# Tuning a nanobody against a TerB family tellurite resistance protein

A tryptophan on one of the target's helices was the most distinctive residue of this site, surrounded by smaller hydrophobic side chains, asparagines and acids. The target was a TerB family tellurite resistance protein from Flavobacteriaceae, and the binder was a nanobody (VHH).

Target sequence: MSEYLKYNISFYQNLGKLFYAIAAADKVVKAEELTKLQELIENDLLTSHIVNAESKADAQNAIINTFVWLDNDNEYNAEACYNSFVSFLDENRALFSNEINSVIMKIAGKISSSFSGQNKSELIMLAKLNLELKKQHAD

Starting nanobody: EVQLVESGGGLVQAGGSLRLFCAASGFTVSDYNMAWLRQAPGKRREWVALIYTSGRTSYADSVKDRFTISRDNAKNTVSLQMNSLKPEDTAIYFCARLSFLSPILWGQGTQVTVSS

All structures and effects on binding were computed, not measured. Numbering runs sequentially along each chain, without an antibody scheme.

In the starting model, the nanobody's framework lay against target K30 to N43, with binder W47 among target A31, L34, T35 and I64. CDR2 reached target A31, D71 and N72, while CDR3 met target N65, V68 and the tryptophan, W69. Each mutant was built from and compared with the best design so far, called the working design.

## 1. S58->I

S58->I in CDR2 was predicted to stabilize the complex and entered the working design. Serine had hydrogen-bonded to the backbone of target A31, whereas isoleucine only grazed target V29, K30, A31 and D71. Binder L50 also lost its packing against A31. These contacts did not readily explain the gain.

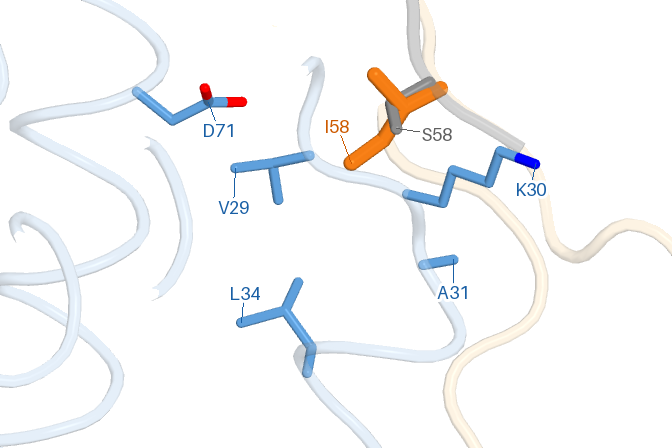
S58->I beside target V29, K30, A31, L34 and D71, with the old side chain gray, the new one orange and target residues blue. Dashes in these pictures mark polar contacts in a single prediction; only those that persist from model to model count as bonds in the text.

## 2. N33->I

The CDR1 mutation N33->I came out ahead in the prediction and was kept. Asparagine had rested against target V68 and N72, and isoleucine added W69, plausibly because a branched hydrocarbon suited the valine and indole ring better than a polar amide did. Nearby, binder T53 gained packing against W69 and binder L98 a backbone hydrogen bond to it, while binder L50 and Y52 lost their packing against V68.

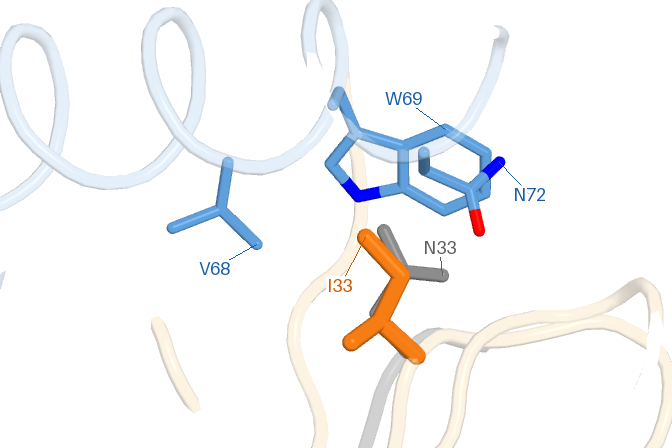
N33->I with target V68, W69 and N72.

## 3. D31->K/Y59->K

D31->K/Y59->K scored level with the working design and was not kept. Binder position 31, in CDR1, only brushed target W69 with either charge. Position 59, in CDR2, held target A31 through a hydrogen bond between backbones, which lysine preserved.

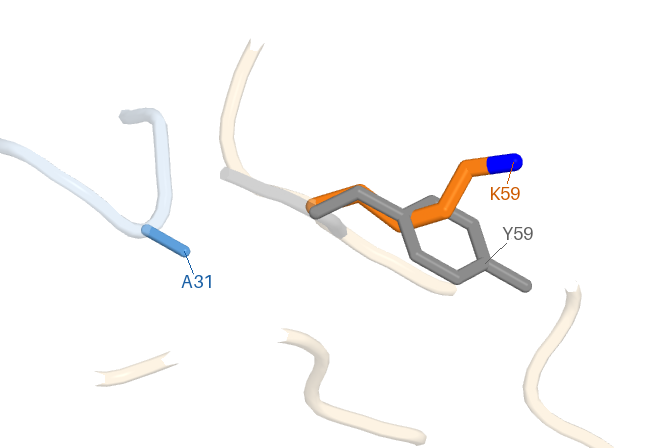
The Y59->K mutation beside target A31.

## 4. F100->M

F100->M in CDR3 was predicted to be harmless but no improvement, so phenylalanine stayed. Both side chains lay against target W69, suggesting that a flexible hydrophobic group could cover the indole as well as an aromatic ring could.

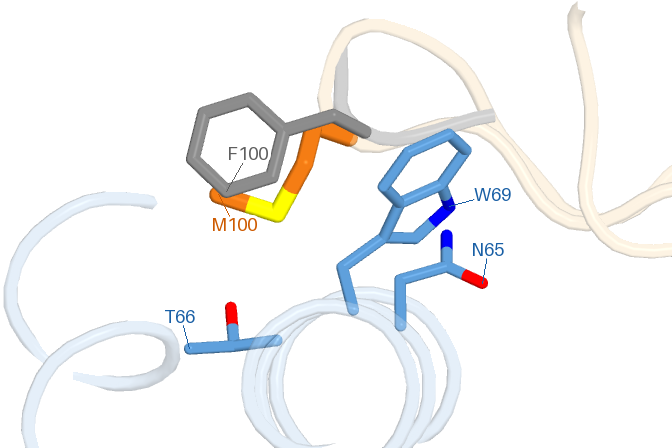
F100->M with target N65, T66 and W69.

## 5. S99->A

The prediction was essentially unchanged by S99->A, which was set aside. This CDR3 residue hydrogen-bonded to target N65 through its backbone, so removing the hydroxyl left the bond intact.

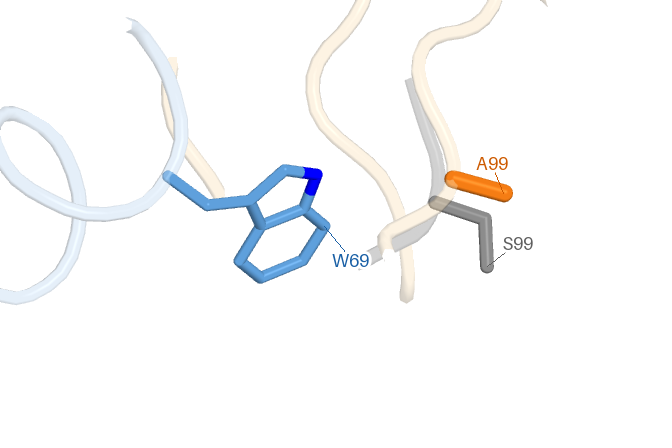
S99->A near target W69.

## 6. Y52->L/R56->K

Y52->L/R56->K in CDR2 was predicted to destabilize the complex severely and was dropped. Tyrosine had hydrogen-bonded to target D71 and lain against D71 and N72, while leucine kept only the N72 contact. Arginine had formed a salt bridge with D71 and a hydrogen bond to its backbone, while lysine scarcely reached it despite carrying the same charge.

Elsewhere, binder W47 and Y59 lost their contacts with target A31, binder I58 settled against target K30 and A31, and binder R45 gained a backbone hydrogen bond to target Q38. Losing the grip on D71 was the likely cost, though the two mutations could not be judged separately.

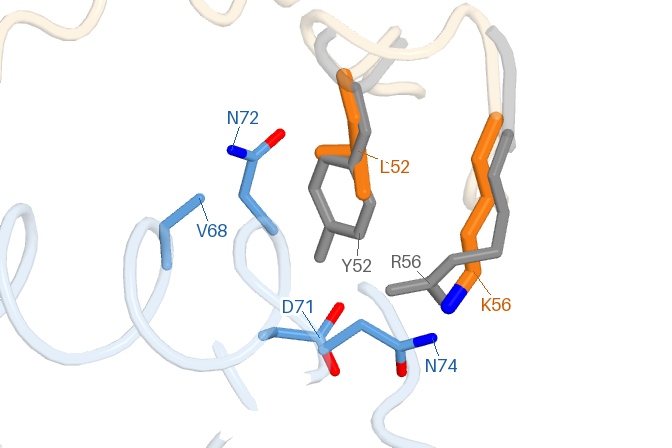
Y52->L/R56->K with target V68, D71, N72 and N74.

## 7. Y59->K

On its own, Y59->K came out even with the working design and was not adopted. The main-chain bond to target A31 survived, and the tyrosine ring apparently contributed little.

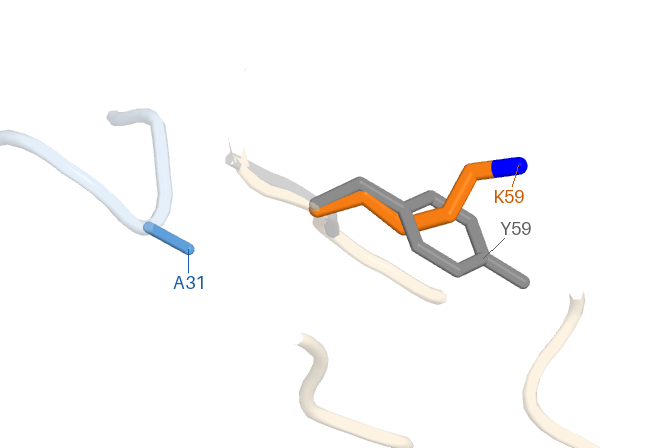
Y59->K next to target A31.

## 8. S99->R

S99->R was predicted to be neutral, leaving serine in place. Even a long, charged side chain left the backbone bond to target N65 undisturbed, and it found no partner of its own.

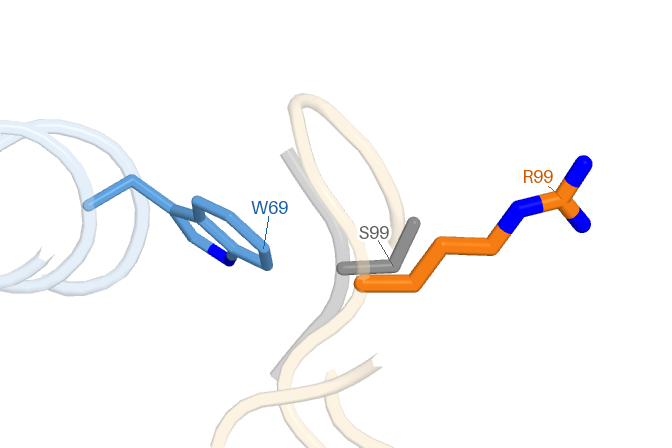
S99->R near target W69.

## 9. Y59->F

Y59->F scored about the same as the working design and was passed over. Removing the tyrosine hydroxyl spared the bond to target A31, which involved only backbone atoms.

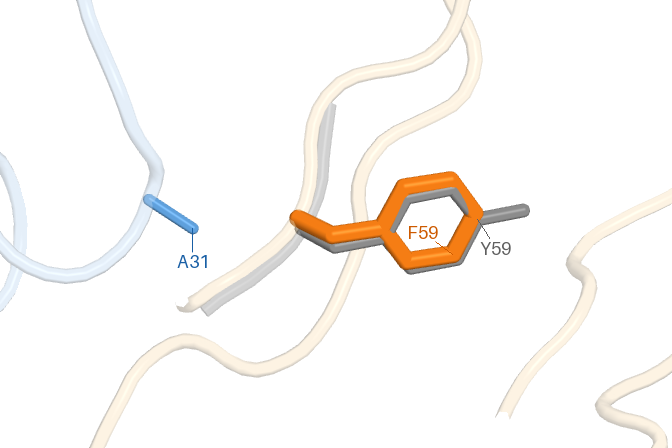
Y59->F beside target A31.

## 10. S99->T

S99->T made no appreciable difference to the prediction and was not retained. Threonine added a branch close to the main chain, yet the backbone still bonded to target N65, as it had with alanine and arginine.

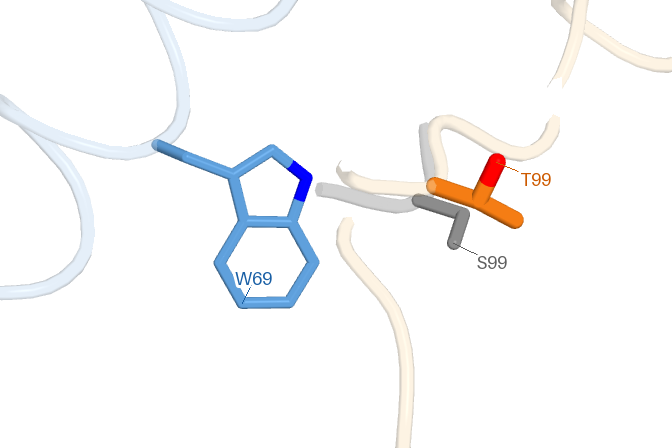
S99->T with target W69.

## 11. Y52->H/I58->Y

The CDR2 mutant Y52->H/I58->Y came out far behind in the prediction and was discarded. It could not be placed reliably on the target, so its contacts were unknown. Histidine may have been too short to replace tyrosine's bond to target D71, or the new tyrosine too bulky where isoleucine had skimmed target V29 to A31. Either or both could have been responsible.

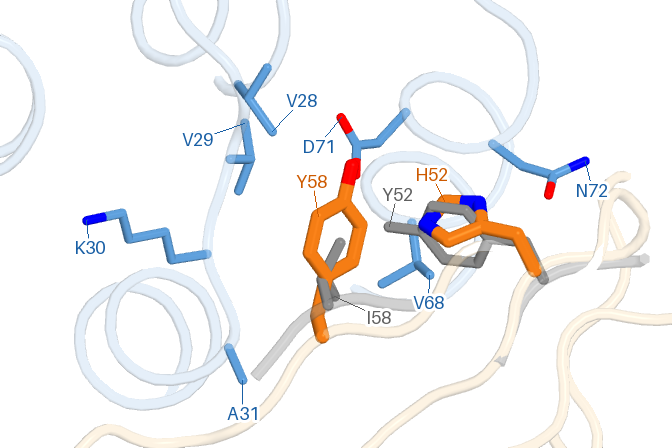
Y52->H/I58->Y with target V28 to A31, V68, D71 and N72.

## 12. I33->F/P103->Q

I33->F/P103->Q scored far below the working design and was rejected. Phenylalanine still met target V68, W69 and N72. In CDR3, glutamine traded proline's faint contacts with target N61 and N65 for a hydrogen bond to target D58. However, binder T53 lost its packing against W69 and its hydrogen bonding to N72. The larger ring may have pushed T53 away, although removing a proline could also have loosened CDR3.

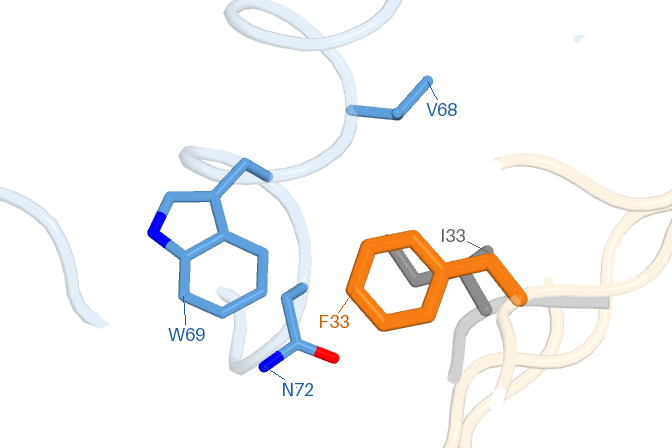
The I33->F mutation with target V68, W69 and N72.

## 13. I104->V

I104->V in CDR3 was predicted to be neither helpful nor harmful, and isoleucine remained. It had only skirted target N61, I64 and N65, so the shorter valine's loss of I64 presumably mattered little.

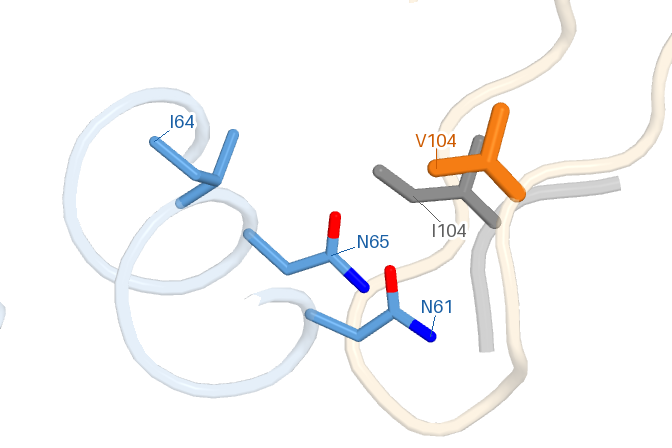
I104->V with target N61, I64 and N65.

## 14. L50->D

L50->D in CDR2 was predicted to be very harmful and was abandoned. Leucine had sat against the nonpolar patch around target L34, and the mutant gave no trustworthy binding arrangement. Burying a carboxylate there would probably strip away its water without supplying a polar partner.

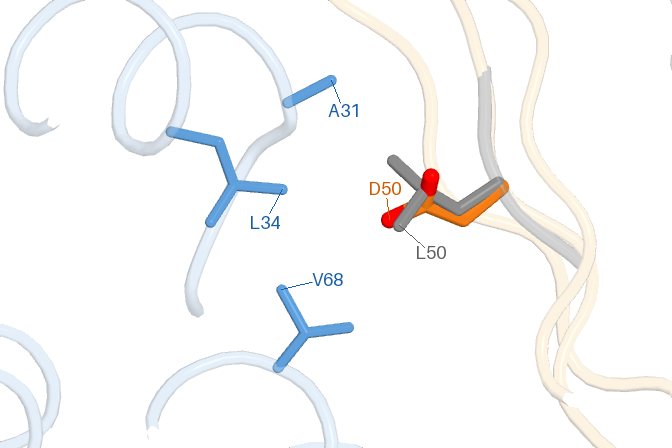
L50->D laid onto the earlier design's pose, with target A31, L34 and V68.

## 15. P103->S

P103->S roughly tied with the working design and was not carried forward. Serine made a backbone hydrogen bond to target N65, which proline had only brushed, but no predicted gain followed. Proline itself therefore seemed dispensable, pointing to phenylalanine or glutamine specifically as the trouble in mutant 12.

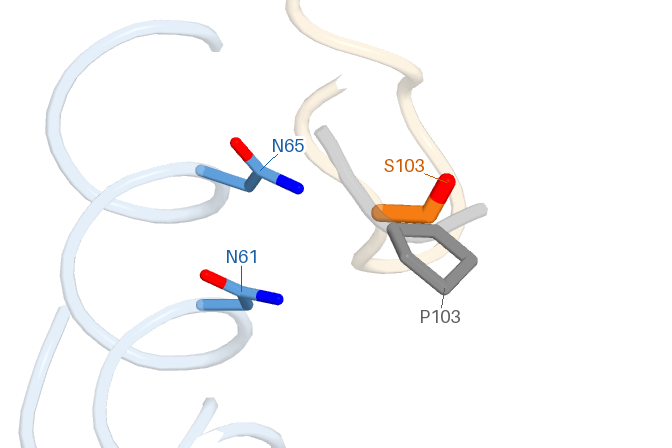
P103->S with target N61 and N65.

## 16. L98->I/F100->M

L98->I/F100->M in CDR3 scored above the working design and replaced it. Isoleucine kept leucine's contact with target V68 and its backbone bond to W69, and added packing against target N65. Methionine covered W69 as phenylalanine had. Since F100->M alone had been neutral, the gain probably came from isoleucine's different branching, though it may have depended on the pairing.

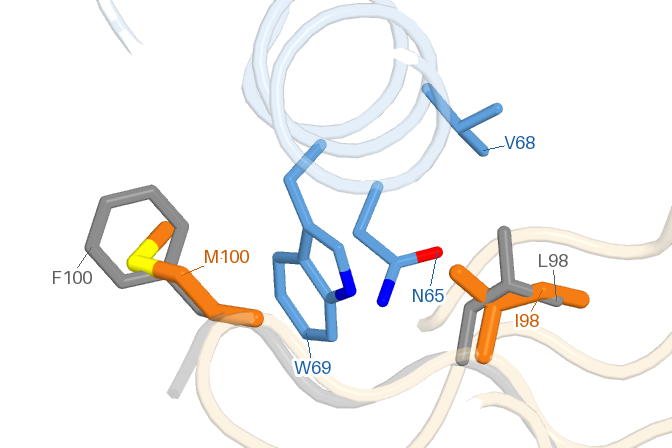
L98->I/F100->M with target N65, V68 and W69.

## 17. Y59->K/S99->A

Y59->K/S99->A came out level with the new working design and was left out. The backbone bonds to target A31 and N65 both persisted. Binder I98 lost its packing against target V68, at no evident cost.

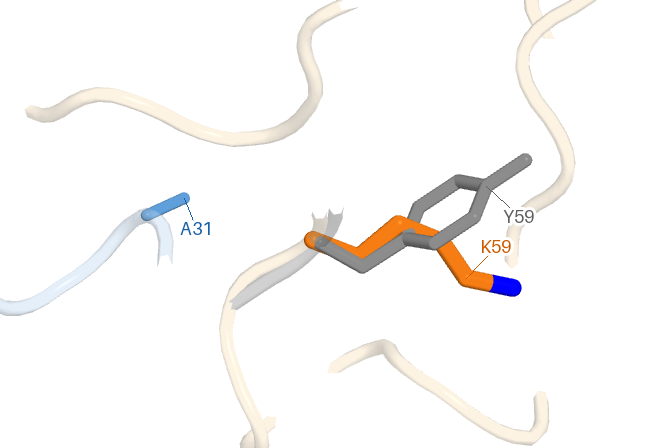
The Y59->K mutation next to target A31.

## The resulting design

The best design carried N33->I/S58->I/L98->I/F100->M. It scored far above the starting nanobody, and its interface was predicted with confidence.

Final sequence: EVQLVESGGGLVQAGGSLRLFCAASGFTVSDYIMAWLRQAPGKRREWVALIYTSGRTIYADSVKDRFTISRDNAKNTVSLQMNSLKPEDTAIYFCARISMLSPILWGQGTQVTVSS

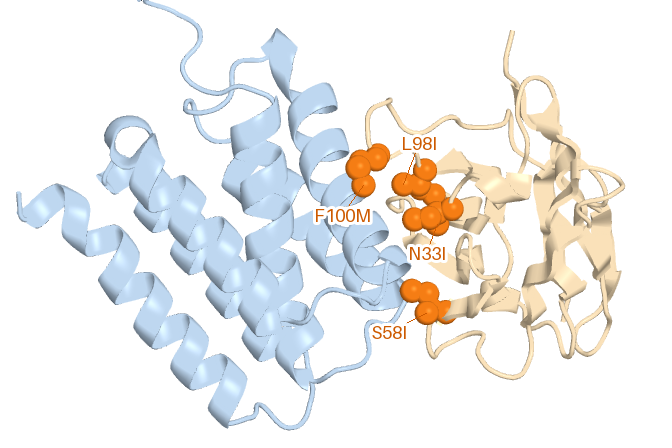
The final complex, with the target pale blue, the binder pale orange and side chains that differ from the start as orange spheres.

## What this target wants from a binder

The predictions favored medium-sized hydrophobic side chains around target V68 and W69: isoleucine at binder 33 and 98, with methionine at 100, where phenylalanine had scored similarly. They also favored isoleucine at 58, leucine at 50 against target A31 and L34, and Y52 with R56 to hold target D71.

The final model also featured binder T53 bonding to target N72, binder W47 in its largely nonpolar patch, and salt bridges from binder R44 and D61 to target E42 and K30, though none of these positions was mutated. Binder 59 and 99 bonded through their backbones and tolerated every side chain tried.

The predictions argued against an acid at binder 50, and against the pairs that replaced Y52 along with R56 or I58, or combined an aromatic ring at 33 with glutamine at 103.